# Reading the interface of a helical minibinder

Our target is a DUF1858 domain-containing protein from Eubacteriales, or possibly one domain of it.

Target sequence: MDLKRNQITVGELLDHPGARAVFQRRFPMLMKHPMLGAARTITLEQILSVAQAYVPQKKIDETLSELRRA

The starting binder, 87 residues long: NSPEQKEREEELYDQAQLYHAFSALWEIYLRKLREFRRAKGFGAPVSPAEKIAVIKEALKEFREREAEIPKEVLAAARADLEEILAQ

Structure prediction before any mutation:
């Protein structure tokens, strides 16, 4: 799918069945986080800015590649 | 430890740290959203653009506080996450 140069929102990603499945498989704990309801306006860029300190870049790159193919 | 076991343990550790990072961000966001709503007045809706602005302020505060959190505290969440993932 088009990630809009990482400006796509969490809401748009969660509403896309393929993208939702990618996140459920790779980040199952985050998908259970109570923040998701309020987080629908957070962009992928903002999520990545937090994730890059905690998640290996290889996993980030693989996730982005899978999202683009979704 | 085998390479497969070490990789699995690192993945659990990374997910725990990420979950706690977003939990910390979430608590900051909720506090700032309450403060914003109080300043705006009861009954006034918060627009998507206003929520984006509040999120940006929460991210700024989160980054300032992130340097203050000891890695030992973040690592202690691993057992809690194993319980969550077992559900």
């Amino acid at each position: 799918m088009d990630l809009k140069r990482n400006q796509i929102t969490v809401g748009e990603l969660l509403d896309h069945p393929g993208a939702r499945a990618v996140f459920q498989r790779r980040f199952p704990m985050l998908m259970k986080h109570p923040m998701l309801g309020a987080a629908r306006t957070i962009t992928l860029e903002q999520i990545l800015s937090v994730a890059q300190a905690y998640v290996p870049q290889k996993k980030i790159d693989e996730t982005l590649s899978e999202l683009r193919r979704a | 430890n085998s390479p497969e076991q070490k990789e699995r343990e690192e993945e659990l550790y990374d997910q725990a740290q990420l979950y706690h990072a977003f939990s910390a961000l979430w608590e900051i966001y909720l506090r700032k959203l309450r403060e914003f709503r109080r300043a705006k007045g009861f009954g006034a809706p918060v627009s998507p653009a206003e929520k984006i602005a509040v999120i940006k302020e929460a991210l700024k505060e989160f980054r300032e506080r992130e340097a203050e959190i000891p890695k030992e505290v973040l690592a202690a969440a691993r057992a809690d996450l194993e319980e969550i993932l077992a559900q």

Every structure and every change in binding here comes from prediction, not measurement.

The binder lays two helices against the target. On the first, Leu18 meets target Phe27, Ala51 and Tyr54, Phe22 sits among target Leu30, Met35, Ile47 and Val50, and Trp26 covers target Met35 and Ala38. On the second, Phe62 rests on target Val50, while Arg63 hydrogen-bonds to the backbone of target Ser49.

Each candidate swaps residues in the incumbent, the best binder so far, and is judged against it.

## The middle of the first helix

Problem: Is binding lost with A21Q/F22R?

Solution: Yes, predicted binding declines. Binder Ala21 lies against target Tyr54 and binder Phe22 in a hydrophobic patch, but neither replacement can be placed reliably. Burying a charge is a plausible cost, though the bulkier glutamine may share the blame. We keep the starting design.

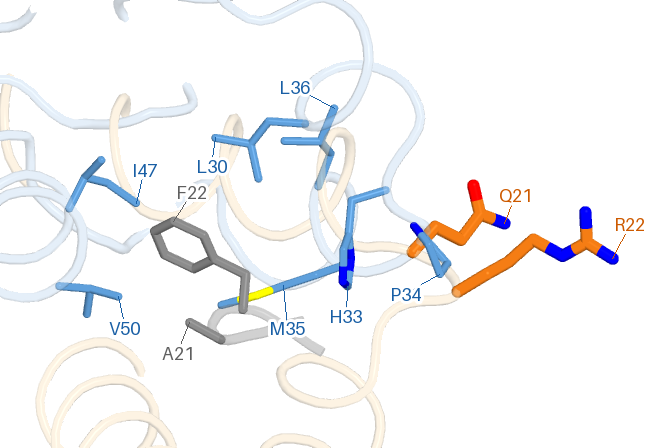
A21Q/F22R laid onto the earlier pose near target Leu30, Met35, Ile47 and Val50, with old side chains gray, new ones orange and target residues blue. In every panel, a dashed line is a polar contact in that particular model; the text follows the consensus of the predictions, so the two can differ.

Problem: Is the effect of Y19F on affinity positive, negative, or null?

Solution: Null, as predicted, so the incumbent stays. Binder Tyr19 touches target Met29 and His33, and phenylalanine keeps its ring without the hydroxyl. The candidate's pose is uncertain, however, so we cannot say those contacts survive.

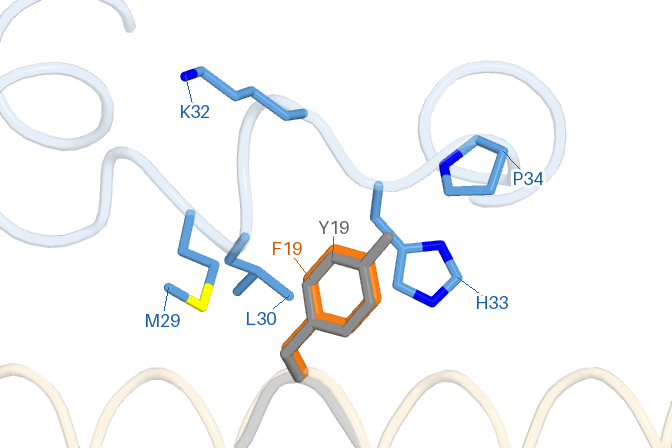
Y19F beside target Met29, Leu30 and His33.

## Around the target's Pro28 and His33

Problem: Would L85Y be a gain or a loss for binding?

Solution: Neither one, in the model. Near the binder's end, Leu85 leans on target Met29, whereas tyrosine only grazes target Pro28. Binder Arg63 also loses its hydrogen bond to target Ser49. Both contacts appear dispensable here, and the incumbent stands.

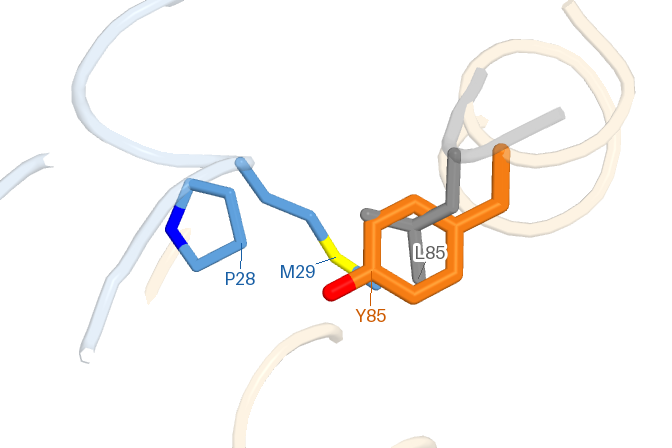
L85Y beside target Pro28 and Met29.

Problem: Suppose someone swaps in L18I/S23M. Is that an upgrade?

Solution: No, predicted binding is more of a wash. Binder Ile18 keeps target Ala51 but trades Phe27 and Tyr54 for Leu30 and Val55. Binder Met23 retains the backbone hydrogen bond to target His33 and replaces serine's side-chain bond with packing against target His33 and Pro34. These exchanges may cancel, and neither swap is kept.

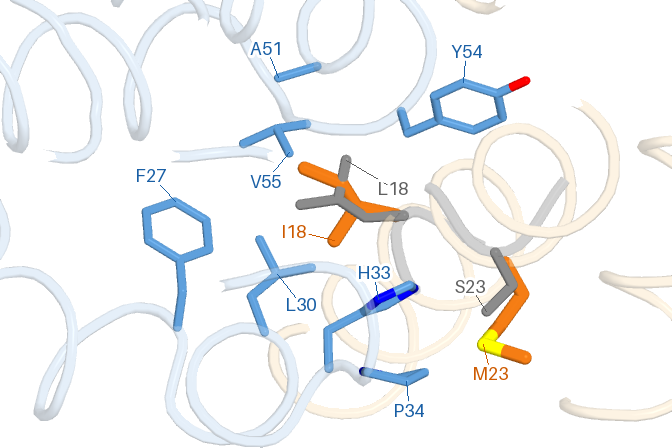
L18I/S23M among target Phe27, Leu30, His33, Pro34, Tyr54 and Val55.

## The rim, from the target's Gln46 to Pro56

Problem: Does K56L cost any binding?

Solution: No, binding is predicted to hold. Lysine and leucine both merely brush target Gln46, so the hydrophobic replacement probably has little to bury itself against. Contact shifts elsewhere bring no net benefit, and binder Lys56 stays.

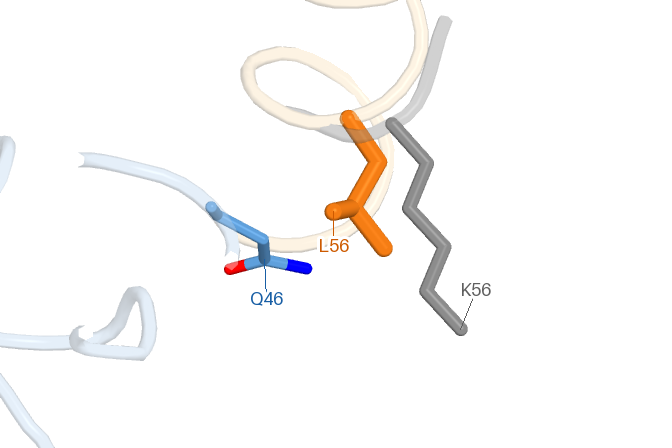
K56L next to target Gln46.

Problem: Is D14N/K56G positive, negative, or null for affinity?

Solution: The computed effect is null. Before and after, binder position 14 hardly reaches target Tyr54 and Pro56, and binder position 56 hardly reaches target Gln46. A salt bridge appears between binder Glu11 and target Lys59, yet the incumbent holds.

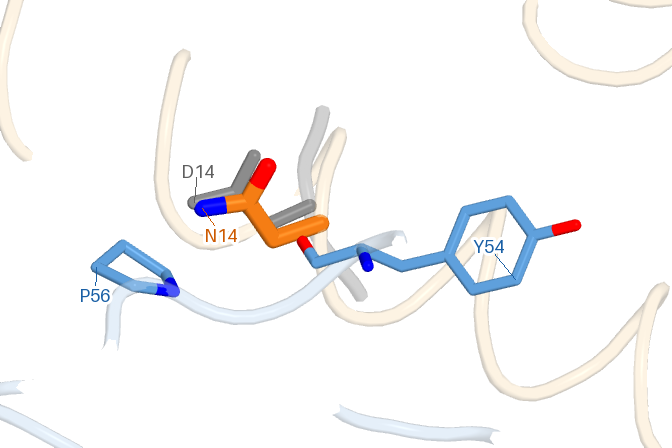
D14N near target Tyr54 and Pro56.

Problem: Would binding gain or lose from P70K?

Solution: It gains, by a large predicted margin. Binder Pro70 has no lasting target contact, while lysine lies against target Tyr54. Its long aliphatic stem suits an aromatic ring, and removing a proline may also steady the second helix. The first helix gains contacts too, including binder Leu18 with target Leu30. This candidate becomes the incumbent.

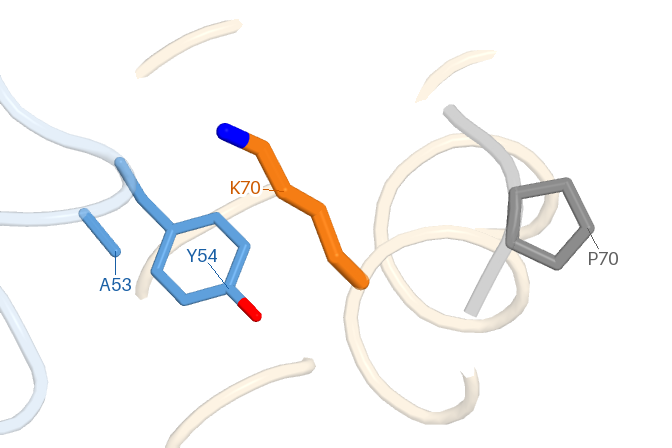
P70K near target Ala53 and Tyr54, with the old binder laid onto the new pose.

## The central hydrophobic patch and its borders

Problem: Suppose we introduce F22M/I55L. Would that upgrade binding?

Solution: No, it is a predicted downgrade, and we drop it. Binder Met22 keeps much of the phenylalanine's neighborhood but misses target Leu36 and Ala39. Binder Leu55 retains target Ile42 and gives up Thr41. A flexible methionine may fill the patch less well than a rigid ring, but we cannot separate the two swaps.

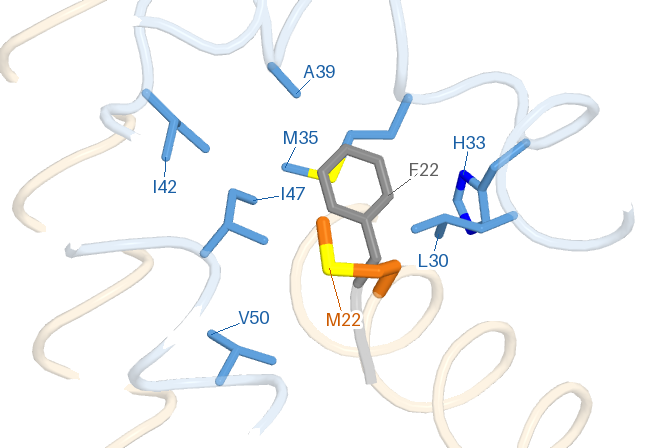
F22M among target Leu30, His33, Met35, Ala39 and Ile47.

Problem: Is binding lost with Y19M/F22Y?

Solution: Yes, modelled binding declines, so neither swap is kept. Binder Met19 retains target Met29 and His33, adding Leu30 and a backbone hydrogen bond. Binder Tyr22 bonds to the backbone of target Ile47 and reaches Val50, but leaves Leu36 and Ala39. Perhaps the new bonds fail to repay burying a hydroxyl, or the ring at binder position 19 is missed.

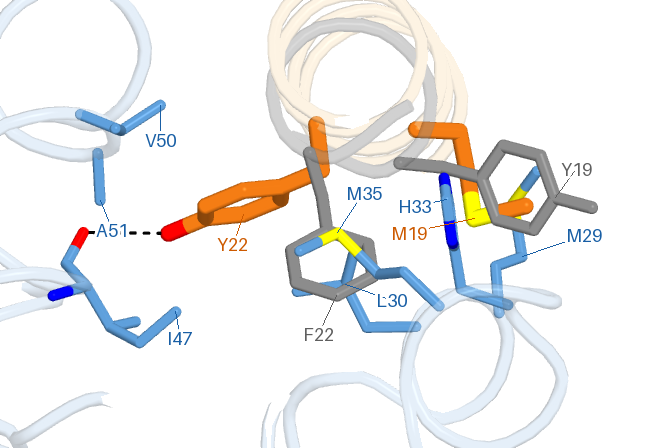
Y19M/F22Y with target Met29, His33, Ile47 and Val50.

Problem: What is the effect of Q15N/W26E/R63K on affinity: positive, negative, or null?

Solution: Null, by prediction. The shorter binder Asn15 still touches target Met29 but loses the bond to its backbone and contact with target Pro28. Binder Glu26 keeps target Met35 and exchanges Ala38, Ala39 and Ile42 for His33. Binder Lys63, like arginine, bonds to target Ser49. New backbone hydrogen bonds to target His33 may offset the losses. The incumbent stays.

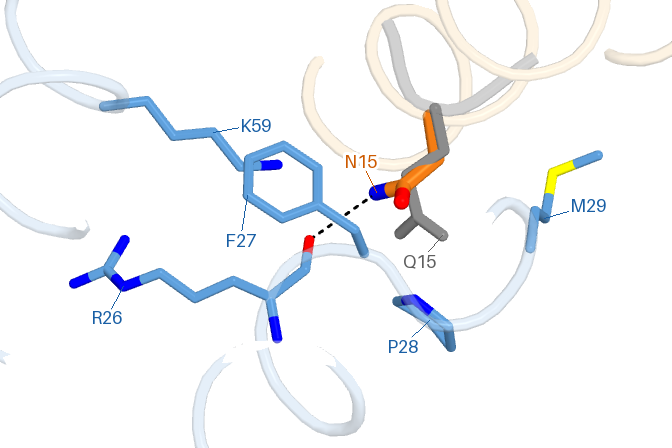
Q15N beside target Phe27, Pro28 and Met29.

Problem: Would F22R/F62Y be a gain or a loss?

Solution: A large loss of predicted binding, and we discard it. The incumbent's Phe22 occupies the hydrophobic patch and its Phe62 touches target Val50, but the candidate yields no trustworthy pose. Both candidates carrying Arg22 fare badly, suggesting that the patch resists charge, though neither tests that swap alone.

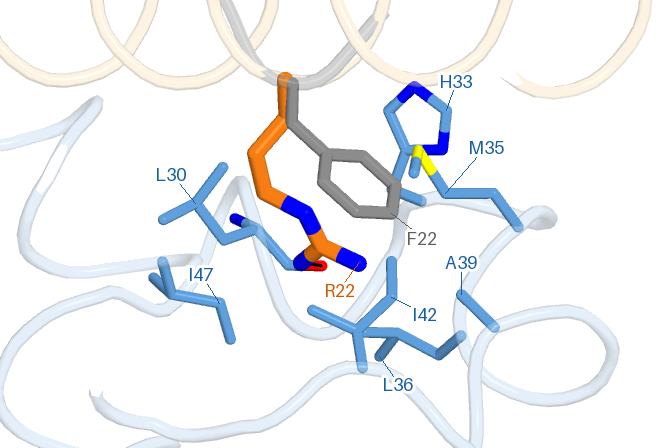
F22R among target Leu30, Met35, Leu36 and Ile47.

Problem: Suppose the pair is D14I/F62Y. Is that an upgrade?

Solution: Yes, a predicted upgrade, and our new incumbent. Binder Asp14 touches target Pro56, and isoleucine extends that contact to target Val55, plausibly a better match for two nonpolar side chains. Binder Tyr62 stays on target Val50. Credit belongs to the pair, but tyrosine's acceptance here points further toward Arg22 as the previous candidate's trouble.

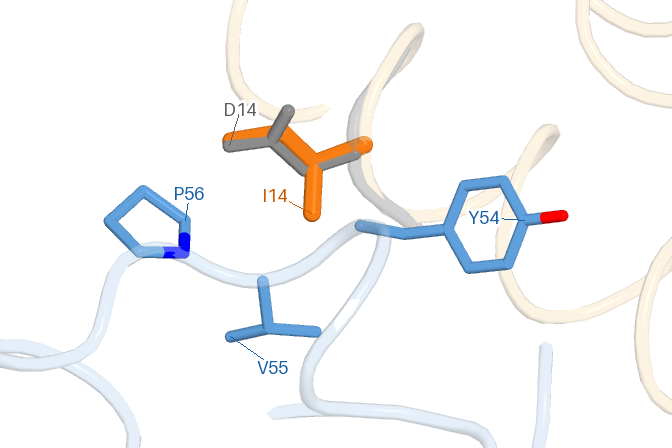
D14I beside target Tyr54, Val55 and Pro56.

## The flanks of both helices

Problem: Does binding suffer with Q15L/I52T?

Solution: No, the model preserves it. Binder Gln15 bonds to the backbones of target Arg26 and Met29, whereas leucine keeps only the packing against target Phe27. Binder Thr52 maintains isoleucine's contact with target Thr41 and adds a hydrogen bond. One change may compensate for the other, and neither is carried forward.

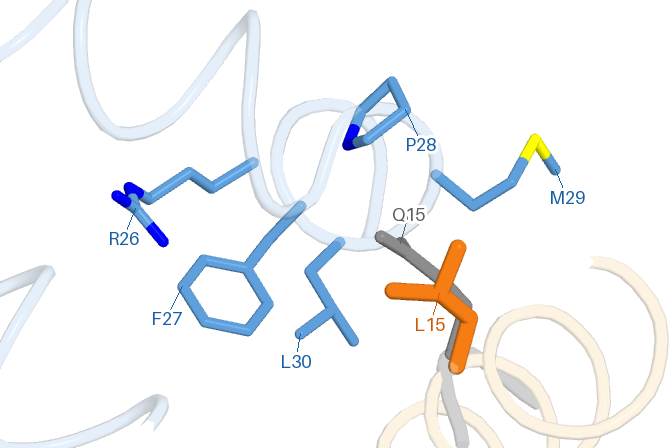
Q15L beside target Arg26, Phe27, Pro28 and Met29.

Problem: Taken alone, is R63K positive, negative, or null for affinity?

Solution: Null in the prediction. This incumbent's Arg63 only skims target Ser49, while lysine settles against it and bonds to its backbone. An exposed hydrogen bond competes with water, which may explain why it earns nothing. The incumbent is unchanged.

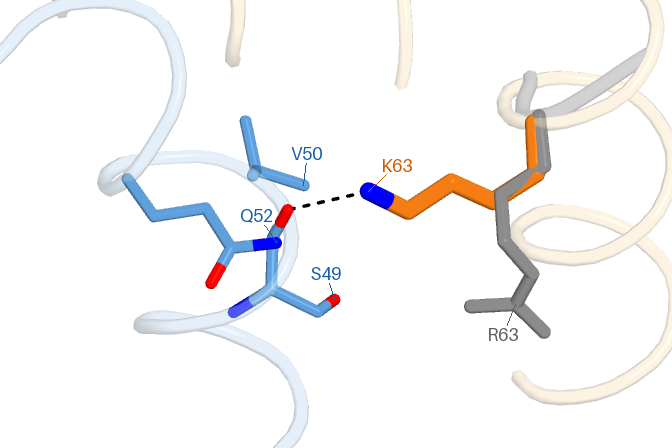
R63K near target Ser49, Val50 and Gln52.

Problem: Would W26E by itself mean a gain or a loss?

Solution: Neither, for computed binding. Binder Trp26 spans target His33, Pro34, Met35 and Ala38, while glutamate keeps only His33 and Met35. Binder Tyr29 picks up target Ala38, so neighbors may cover for the missing ring. Tryptophan stays.

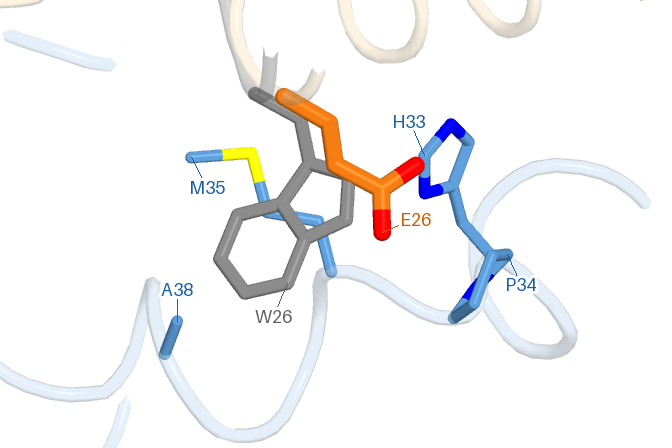
W26E with target His33, Pro34, Met35 and Ala38.

Problem: Suppose someone swaps in A16L/K56Q/R63K. Would that upgrade binding?

Solution: Yes, an upgrade is predicted, and the incumbent takes all three. Each replaces a glancing contact: binder Leu16 presses against target Met29, binder Gln56 hydrogen-bonds to target Gln46, and binder Lys63 bonds to the backbone of target Ser49. Nonpolar meets nonpolar, and polar meets polar. Since R63K alone is neutral, the gain probably needs at least one of its companions.

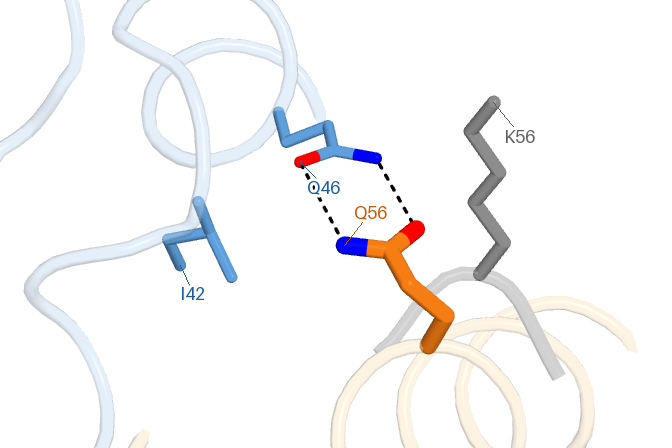
K56Q beside target Ile42 and Gln46.

## Beside the target's Tyr54 and Pro34

Problem: Is binding lost with Q17M/W26R?

Solution: No, it is expected to hold. Binder Met17 lies on target Tyr54 just as glutamine does. Binder Arg26 keeps target His33, Pro34 and Met35 but lets go of Ala38, perhaps packing with its stem while its charge stays in water. We keep the incumbent.

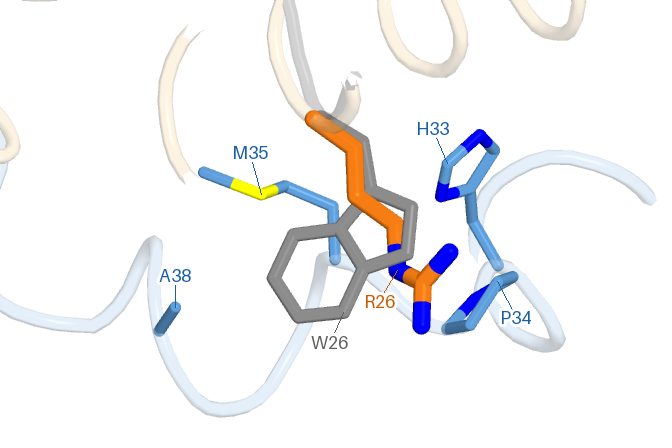
W26R beside target His33, Pro34, Met35 and Ala38.

Problem: Is the effect of Q5E/Q17K/W26R positive, negative, or null?

Solution: Null for predicted affinity, leaving the incumbent in place. Binder position 5 makes no persistent contact either way, binder Lys17 preserves the packing on target Tyr54, and binder Arg26 again keeps tryptophan's partners except target Ala38. These positions seem to tolerate charge.

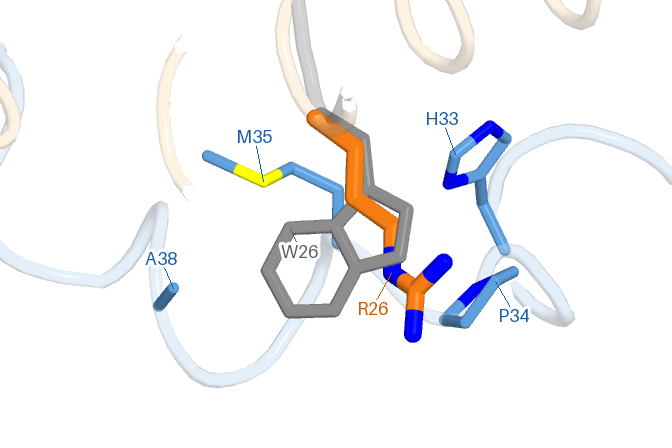
W26R in this candidate, with target His33, Pro34, Met35 and Ala38.

## The whole interface

The best design carries D14I/A16L/K56Q/F62Y/R63K/P70K. It is predicted to bind far better than the start, and its interface is modelled with confidence.

Final sequence: NSPEQKEREEELYIQLQLYHAFSALWEIYLRKLREFRRAKGFGAPVSPAEKIAVIQEALKEYKEREAEIKKEVLAAARADLEEILAQ

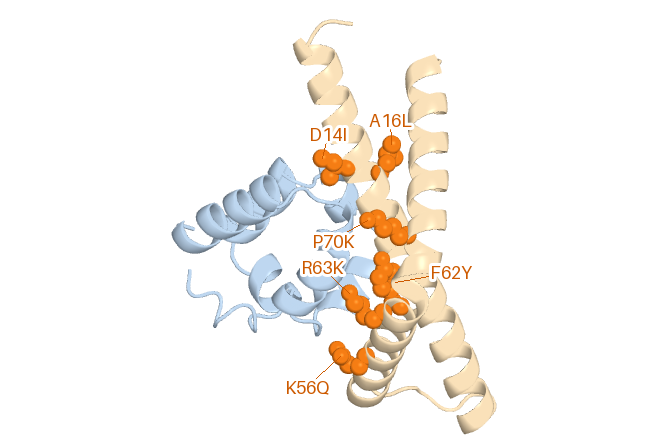
The final complex, with the target pale blue, the binder pale orange and side chains that differ from the start as orange spheres.

So what does this target want? The predictions favor a hydrophobic center, with binder Leu18 and Phe22 covering target Phe27, Leu30, Met35, Ile47 and Val50. They also favor lysine over proline at binder position 70, against target Tyr54. That is the only swap to improve predicted binding on its own, whether through packing, helix stability or both.

Around the center, the favored combinations match the local chemistry. Nonpolar side chains at binder positions 14 and 16 meet target Val55, Pro56 and Met29, and an aromatic ring at binder position 62 covers target Val50. Hydrogen-bond donors at binder positions 56 and 63 face target Gln46 and Ser49. Binder positions 17 and 26 touch the target but accept quite different side chains.

The predictions argue against proline at binder position 70 and against replacing binder Phe22, since every candidate with arginine, methionine or tyrosine there falls behind, albeit always alongside another swap. They also warn against trusting a swap merely because it adds a hydrogen bond, which often leaves predicted binding no better.